# Design review: a minibinder for a DUF2624 protein

The target is a DUF2624 domain-containing protein from Bacillaceae.

Target sequence: MKIVQQIVNKKVNNITPKELLKYSKQYNIPITDQQAHTLVSVIRQQPVNIYNLEERRNLIKQIAQVTDRETARRVNELFQQLM

Starting binder sequence: SDEMIEELEELLRKIVRSPPEEAEYYFFQFVFAYGRIKRRIRRARRGGAGGEGEEEAEELERALERFSRRNARALEDVARRLEEAEEEEEEEED

The predicted pose of the binder on its target:
Amino acid sequence: MKIVQQIVNKKVNNITPKELLKYSKQYNIPITDQQAHTLVSVIRQQPVNIYNLEERRNLIKQIAQVTDRETARRVNELFQQLM
Amino acid sequence: SDEMIEELEELLRKIVRSPPEEAEYYFFQFVFAYGRIKRRIRRARRGGAGGEGEEEAEELERALERFSRRNARALEDVARRLEEAEEEEEEEED
């Protein structure tokens, strides 16, 4: 279903820092407020299709750089559940 | 197989009937359930011997296609609702 992928990508690419912090608490992947703002800026400059492997891997690398390897690993696990 | 599709239908109903914050939560549960079906299809194609895996995969794909057609308007309405909720949040935050 392409419509489901479109909704998910749109949500990721238009995420706000407030929403990102909400999801981090909901899925127990803690990040700081500053990390949330930095990640949103990264996504805004380079929108992603998380269903594209290369683009998804690049995003995960950037998350690791902004936060840490364990946080990035947990986000990757969450993304894998969407696939 | 029918149970997996029934789960999608139940989650879609919860999205439609819930207030915006709960609807978003159920939407992600729906996406996770949809992902489980897709992974089941891929596993069936890799692991099937004598065509049983391919038959299971085709049945699930057809069931997903029927689900998608049956619920096309509901899915489009969900997309619109989630977009409108996002726009309202942006306006309040300034």

Nothing here is measured in a lab: every structure and every outcome is a computer prediction.

## Binder helix 2 and the surface around target K11 and Y23

Upon E24H+F27V+F32R+E93L, the complex is predicted to form far less readily than with the starting design. On binder helix 2, H24 loses the glutamate's salt bridges to target K11 and K22 and its hydrogen bond to Y23. Binder V27 trades target I7 and V8 for K11. Binder R32 hydrogen bonds to target Y27, where the phenylalanine lay against Y27, L78, Q81 and L82. Position 93, on helix 3, has no lasting contact either way. The pose shifts, and lost charge pairing and nonpolar cover may both contribute, though no substitution can be blamed alone.

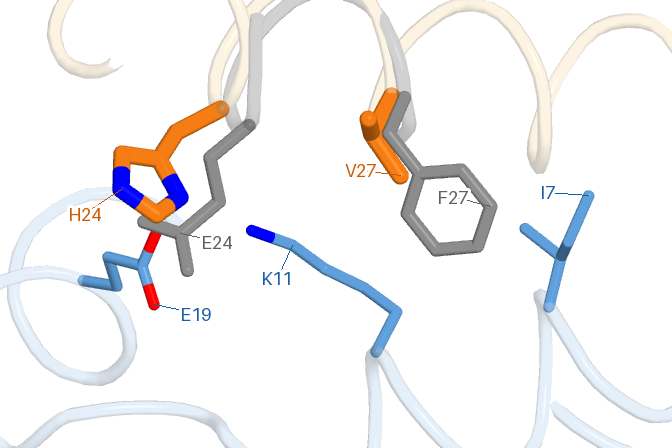
E24H and F27V near target I7, K11 and E19, with the old binder laid onto the new pose, old side chains in gray, new ones in orange and target residues in blue. Here and below, any dashes link polar atoms that lie close in one sampled model; the text goes by what most predictions agree on, which may be fewer bonds.

E24R+Y25V+F27L+L75M, also made in the starting binder, is expected to lower affinity sharply. This variant cannot be placed reliably on the target, so its contacts are unknown. Arginine replaces an acid that pairs with target lysines, which could turn attraction into repulsion. The variant also alters binder F27 and L75, which cover target I3, I7 and V8, so the cause remains open.

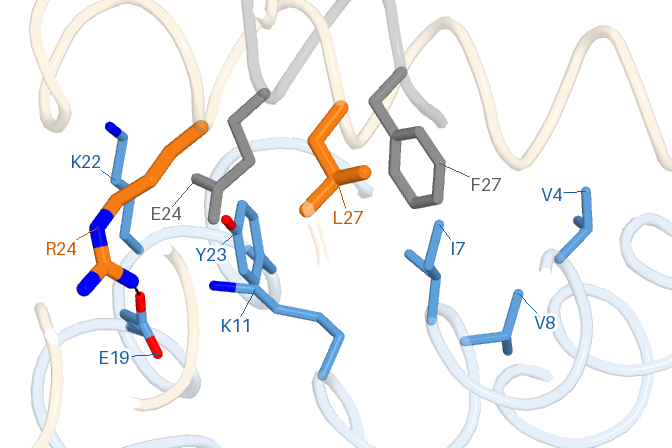
E24R and F27L with target V4, I7, V8, K11, E19, K22 and Y23.

For Y25H, the takeaway is that predicted binding deteriorates. The tyrosine on helix 2 only grazes target Q26, and histidine finds no regular partner. So small a change in contacts does not explain the loss. The starting binder remains the best design so far.

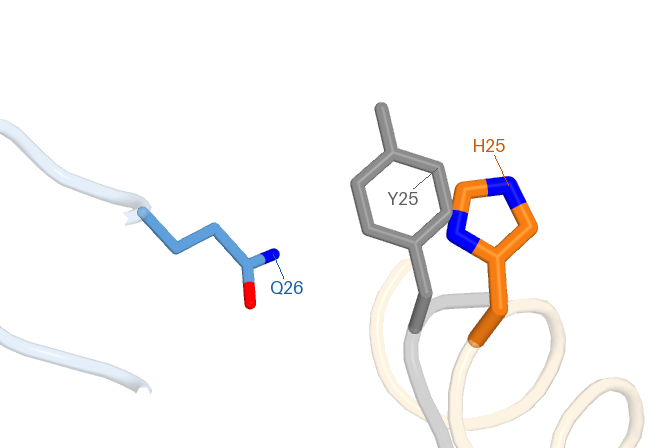
Y25H with target Q26.

Modelled binding of the target after F28W improves. Phenylalanine at this helix 2 position rests on target K11, whereas tryptophan spans V8, K11 and Y23 and hydrogen bonds to Y23. Its broader ring and polar NH plausibly suit this partly polar surface in the present design. Binder E24 and F27 also settle against target K11, and binder K38 bonds to the backbone of target L82, while binder V31 leaves target V4. F28W is carried forward.

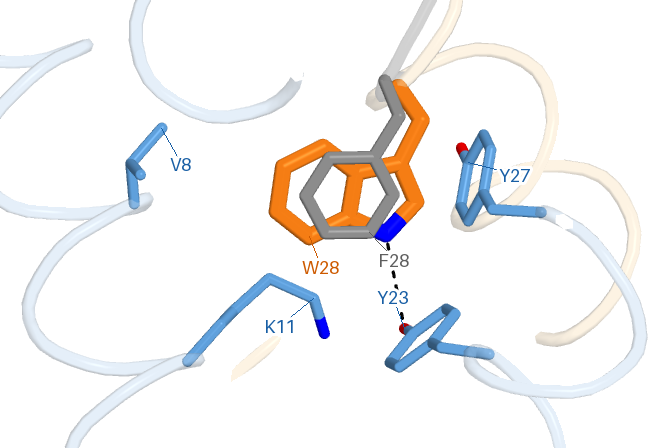
F28W with target V8, K11, Y23 and Y27.

## Along binder helix 3

Upon E93D, the modelled complex forms about as readily as with the best design so far. The glutamate, near the binder's C terminus, merely brushes target K18, and the shorter aspartate keeps the charge without any persistent contact. There seems little to lose here. The substitution is not kept.

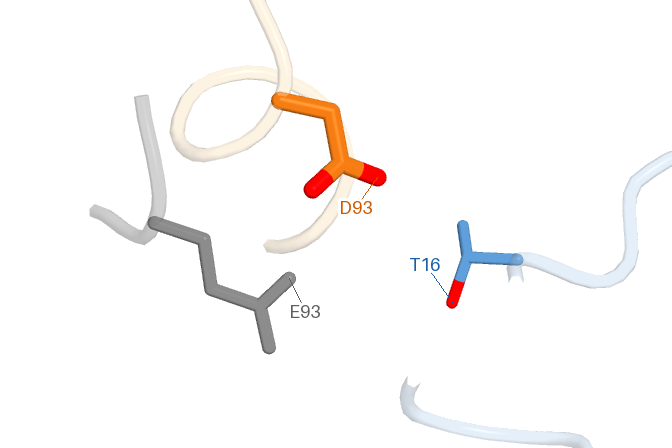
E93D with target T16, the old binder laid onto the new pose.

F67L in the binder is expected to leave affinity intact. Leucine lies against target M1 just as phenylalanine does, suggesting that this contact needs no aromatic ring. Binder L75 also reaches M1, while binder E83 stops packing against target K10. The design retains F67.

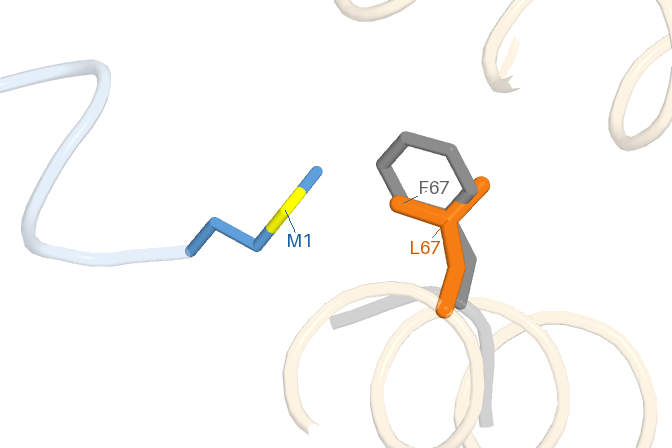
F67L with target M1.

With E86T, the prediction is that binding holds steady. Threonine removes a negative charge from beside target E19 and hydrogen bonds to target K11, and binder E90 gains a salt bridge to target R44. These changes look chemically favorable yet bring no clear gain, so E86 stays.

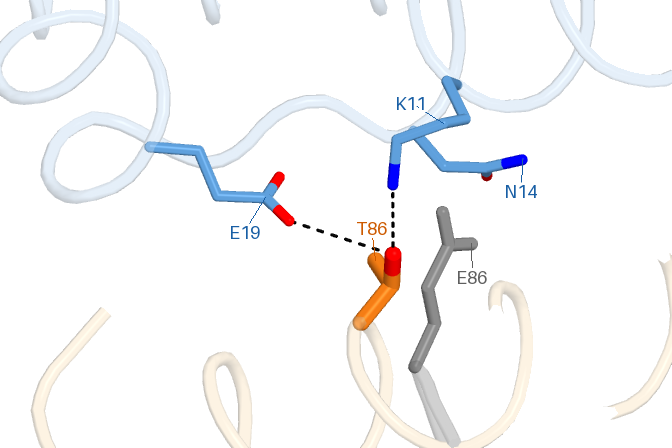
E86T with target K11, N14 and E19.

## Binder helix 2 and the target's C terminus

Predicted binding after K38L improves. The lysine hydrogen bonds to the backbone of target L82 and touches M83. Leucine gives up that bond and nestles against target Y51 and M83, loop residues whose largely nonpolar side chains probably suit it better than they suit a charge. Binder Y34 gains packing with target V4 and a hydrogen bond to Q5. Farther away, binder E24 trades its packing and salt bridge with target K11 for packing with Y23, and binder W28 leaves target V8. The best design so far is now F28W+K38L.

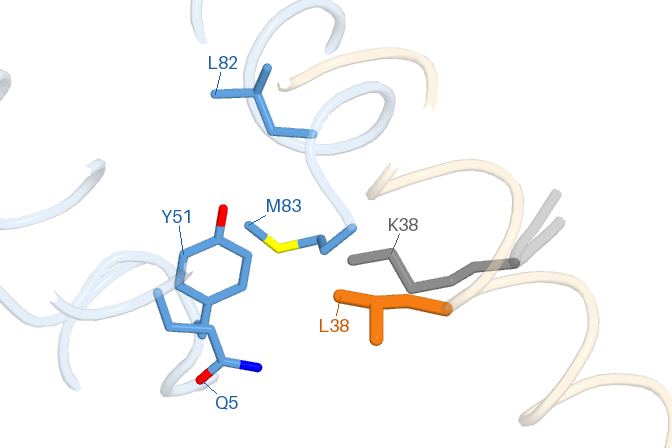
K38L with target Q5, Y51, L82 and M83.

Upon R39W, the complex is computed to form far less readily. The arginine donates hydrogen bonds to the backbone of target Q80 and Q81 and leans on M83, while tryptophan keeps only the M83 contact. Backbone carbonyls at the end of a helix often lack partners, and a long, positive side chain is well suited to cap them. Losing that cap is the likely cause, and R39 is retained.

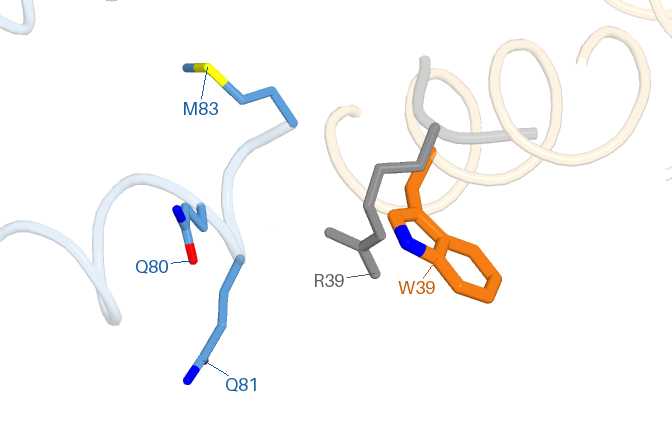
R39W with target Q80, Q81 and M83.

## Binder helix 3 and the target's N terminus

S68N is expected to lower affinity for the target. Serine is in marginal contact with target I3, and asparagine only skims K2 and V4, with no steady hydrogen bond. Binder Y34 also loses its packing with target Y51. The amide may take up room without reaching a partner, though such faint contacts make this uncertain. The variant is set aside.

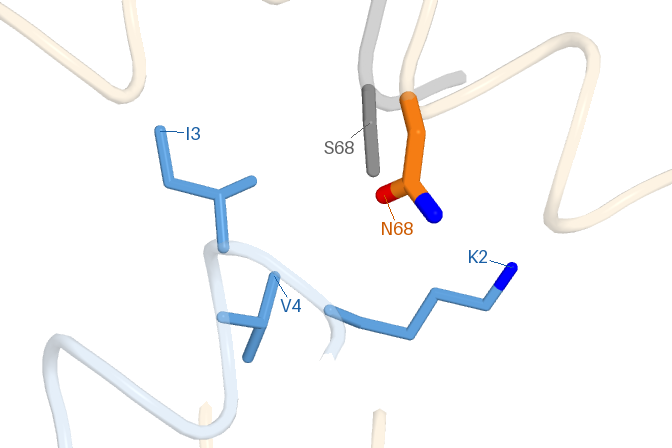
S68N with target K2, I3 and V4.

The takeaway for E65D is that modelled binding holds steady. Glutamate has no stable target contact, whereas aspartate forms a salt bridge with target K2. Exposed charge pairs often yield little because water already solvates both partners, which may apply here. This variant is not carried forward.

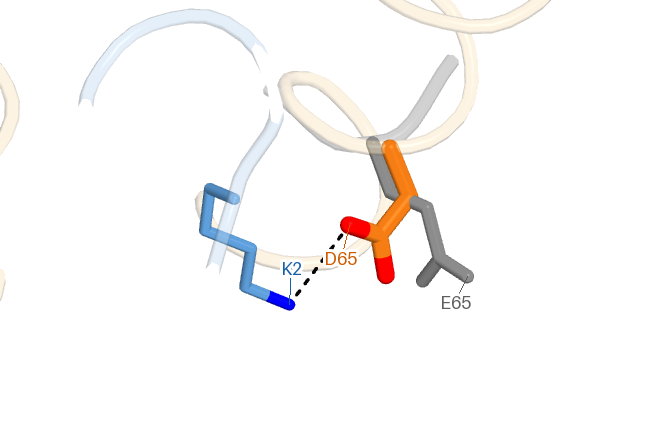
E65D with target K2.

After V31A+E65D+S68E+E86R, predicted binding improves over F28W+K38L. Where serine hardly reaches target I3, binder E68 lies along K2, I3 and V4 and hydrogen bonds to the backbone of I3 and V4. This resembles a cap on the free NH groups at the start of the target's first helix. Binder D65 again pairs with target K2. On helix 2, A31 largely gives up valine's packing with target V8 and L82. Binder R86 rests on target N14, as the glutamate did, and binder E83 loses packing with target K10.

The cap is an attractive explanation, particularly as E65D alone changes little, but S68E is not isolated and the gain belongs to the group. All four substitutions join the best design so far.

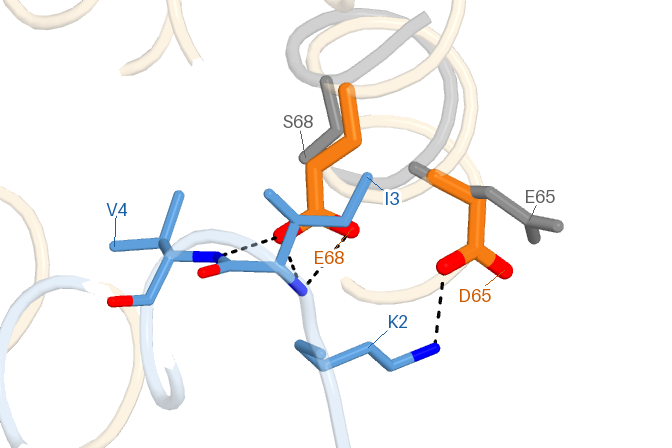
S68E and E65D with target K2, I3 and V4.

Upon E68Q, the predicted complex forms about as readily. Glutamine preserves the packing with target K2, I3 and V4 and the same backbone hydrogen bonds, and binder L75 gains contact with target V4. The negative charge therefore appears dispensable. Alongside the earlier result for the shorter asparagine, this suggests that reach and a hydrogen bond acceptor matter more. E68 stays.

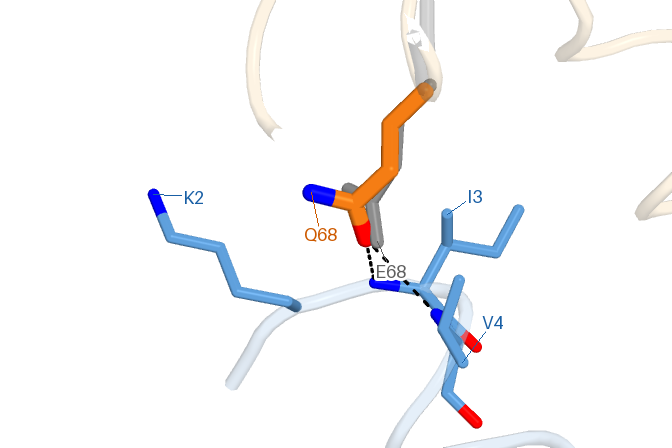
E68Q with target K2, I3 and V4.

## The aromatic face of binder helix 2

W28F, a return to the starting residue, is expected to leave affinity intact. Tryptophan touches target K11, Y23 and L82 and hydrogen bonds to Y23, while phenylalanine keeps only the Y23 packing. Binder F27 also loses target V8. The earlier advantage of tryptophan thus seems to depend on context, perhaps because contacts acquired since then help hold the pose. W28 is kept.

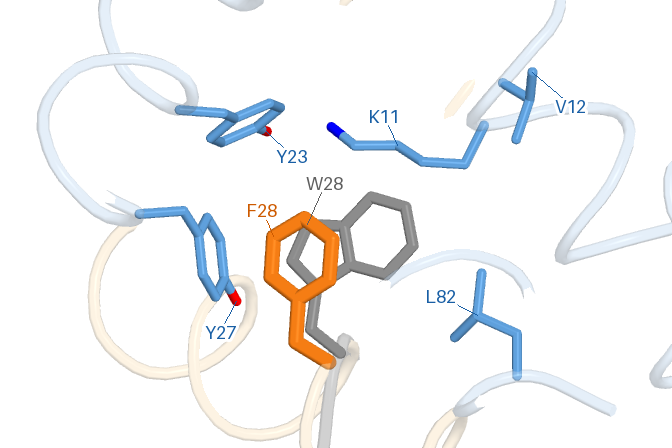
W28F with target K11, V12, Y23, Y27 and L82.

For Y34V, computed binding holds steady. Tyrosine covers target V4, Q5 and Y51 and hydrogen bonds to Q5, while valine reaches only V4. Binder L38, L64 and F67 pick up target Q5, K2 and V4 respectively, which may compensate, although binder F27 loses target V8. The substitution is not adopted.

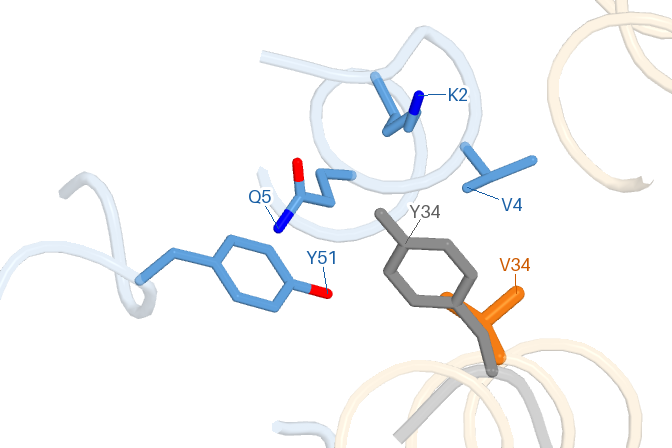
Y34V with target K2, V4, Q5 and Y51.

Modelled binding after Y34H remains comparable. Histidine likewise keeps only target V4, so the tyrosine's contacts with Q5 and Y51 appear optional. On helix 3, binder L82 and E83 lose their packing and salt bridge, respectively, with target K10, and binder R86 approaches the similarly charged target R44. Y34 remains in place.

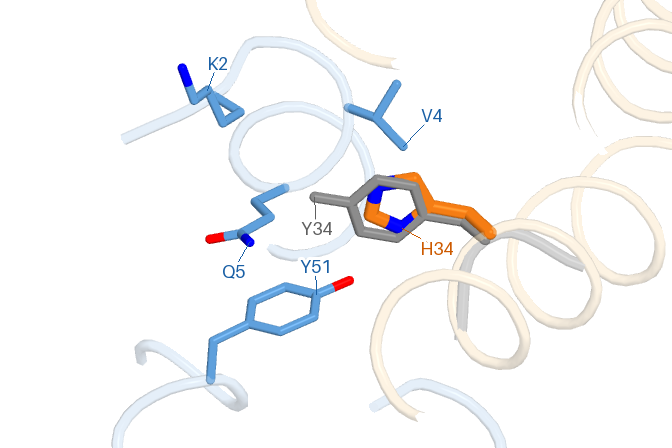
Y34H with target K2, V4, Q5 and Y51.

## Binder helix 3 beside target K10 and T16

Upon L82Q in the binder, the complex is predicted to form about as readily. Leucine lies against target K10 and K11, whereas glutamine makes only glancing contact with I7 and K11. Binder E83 loses its salt bridge to target K10 and binder E89 its packing with target T16, while binder L75 gains target V4. This stretch seems to bear little load. The leucine is retained.

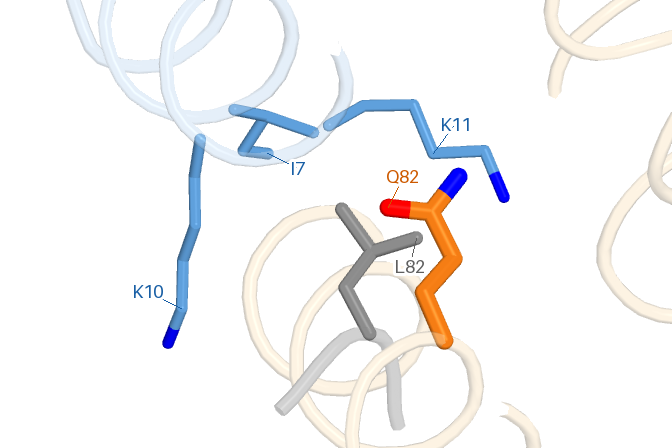
Binder L82Q with target I7, K10 and K11.

E89Q is expected to leave affinity essentially unchanged. Glutamine still rests on target T16, losing the hydrogen bond to it but also removing a negative charge near target E19. These effects may cancel, or both may be small. Binder L75 again gains target V4. The substitution is not kept.

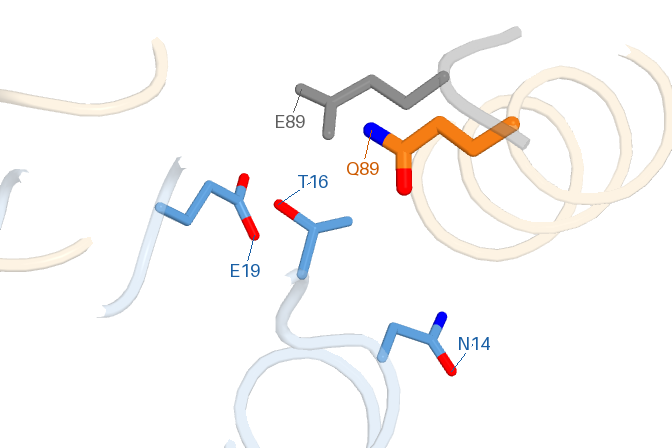
E89Q with target N14, T16 and E19.

## The interface as a whole

The best design overall carries F28W+V31A+K38L+E65D+S68E+E86R. It is predicted to bind far better than the starting design, and its interface is modelled with confidence.

Final binder sequence: SDEMIEELEELLRKIVRSPPEEAEYYFWQFAFAYGRILRRIRRARRGGAGGEGEEEAEELERALDRFERRNARALEDVARRLEEAREEEEEEED

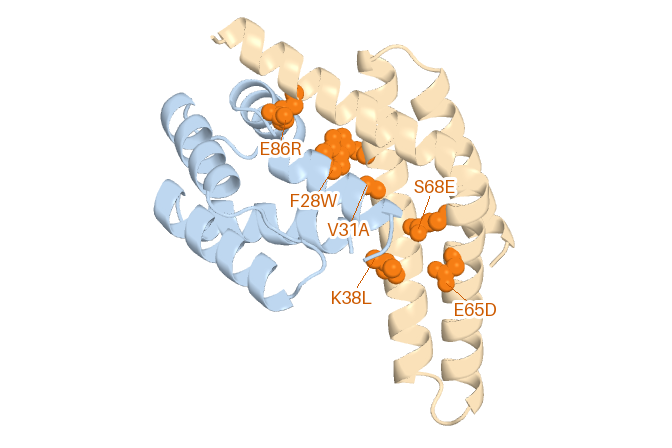
The whole final complex, with the target in pale blue, the binder in pale orange and side chains that differ from the start as orange spheres.

The predictions favor a binder that covers the target's nonpolar surface and offers hydrogen bonds to the backbone at its helix ends. The clearest case is arginine at binder position 39, bonding to target Q80 and Q81. Next to it, position 38 does better with nonpolar leucine than with lysine against target Y51 and M83. At position 68, a long acceptor, glutamate or glutamine, reaches the backbone of target I3 and V4, although the gain is seen only together with other substitutions. Position 28 suits an aromatic ring near target K11 and Y23, with tryptophan matching or beating phenylalanine depending on the background.

The predictions also favor keeping acidic E24 near target K22 and Y23, F27 against target I7 and V8, and F32 against target Q81 and L82, though this evidence comes only from combined substitutions. Binder positions 34, 65, 67, 82, 86, 89 and 93 tolerate the single substitutions tried, and an added salt bridge or hydrogen bond at the edge is not enough by itself to raise predicted affinity. The changes to avoid are trading the backbone bonds of R39 for aromatic bulk, placing the short amide of asparagine at 68, putting histidine at 25, and replacing E24 together with its aromatic neighbors.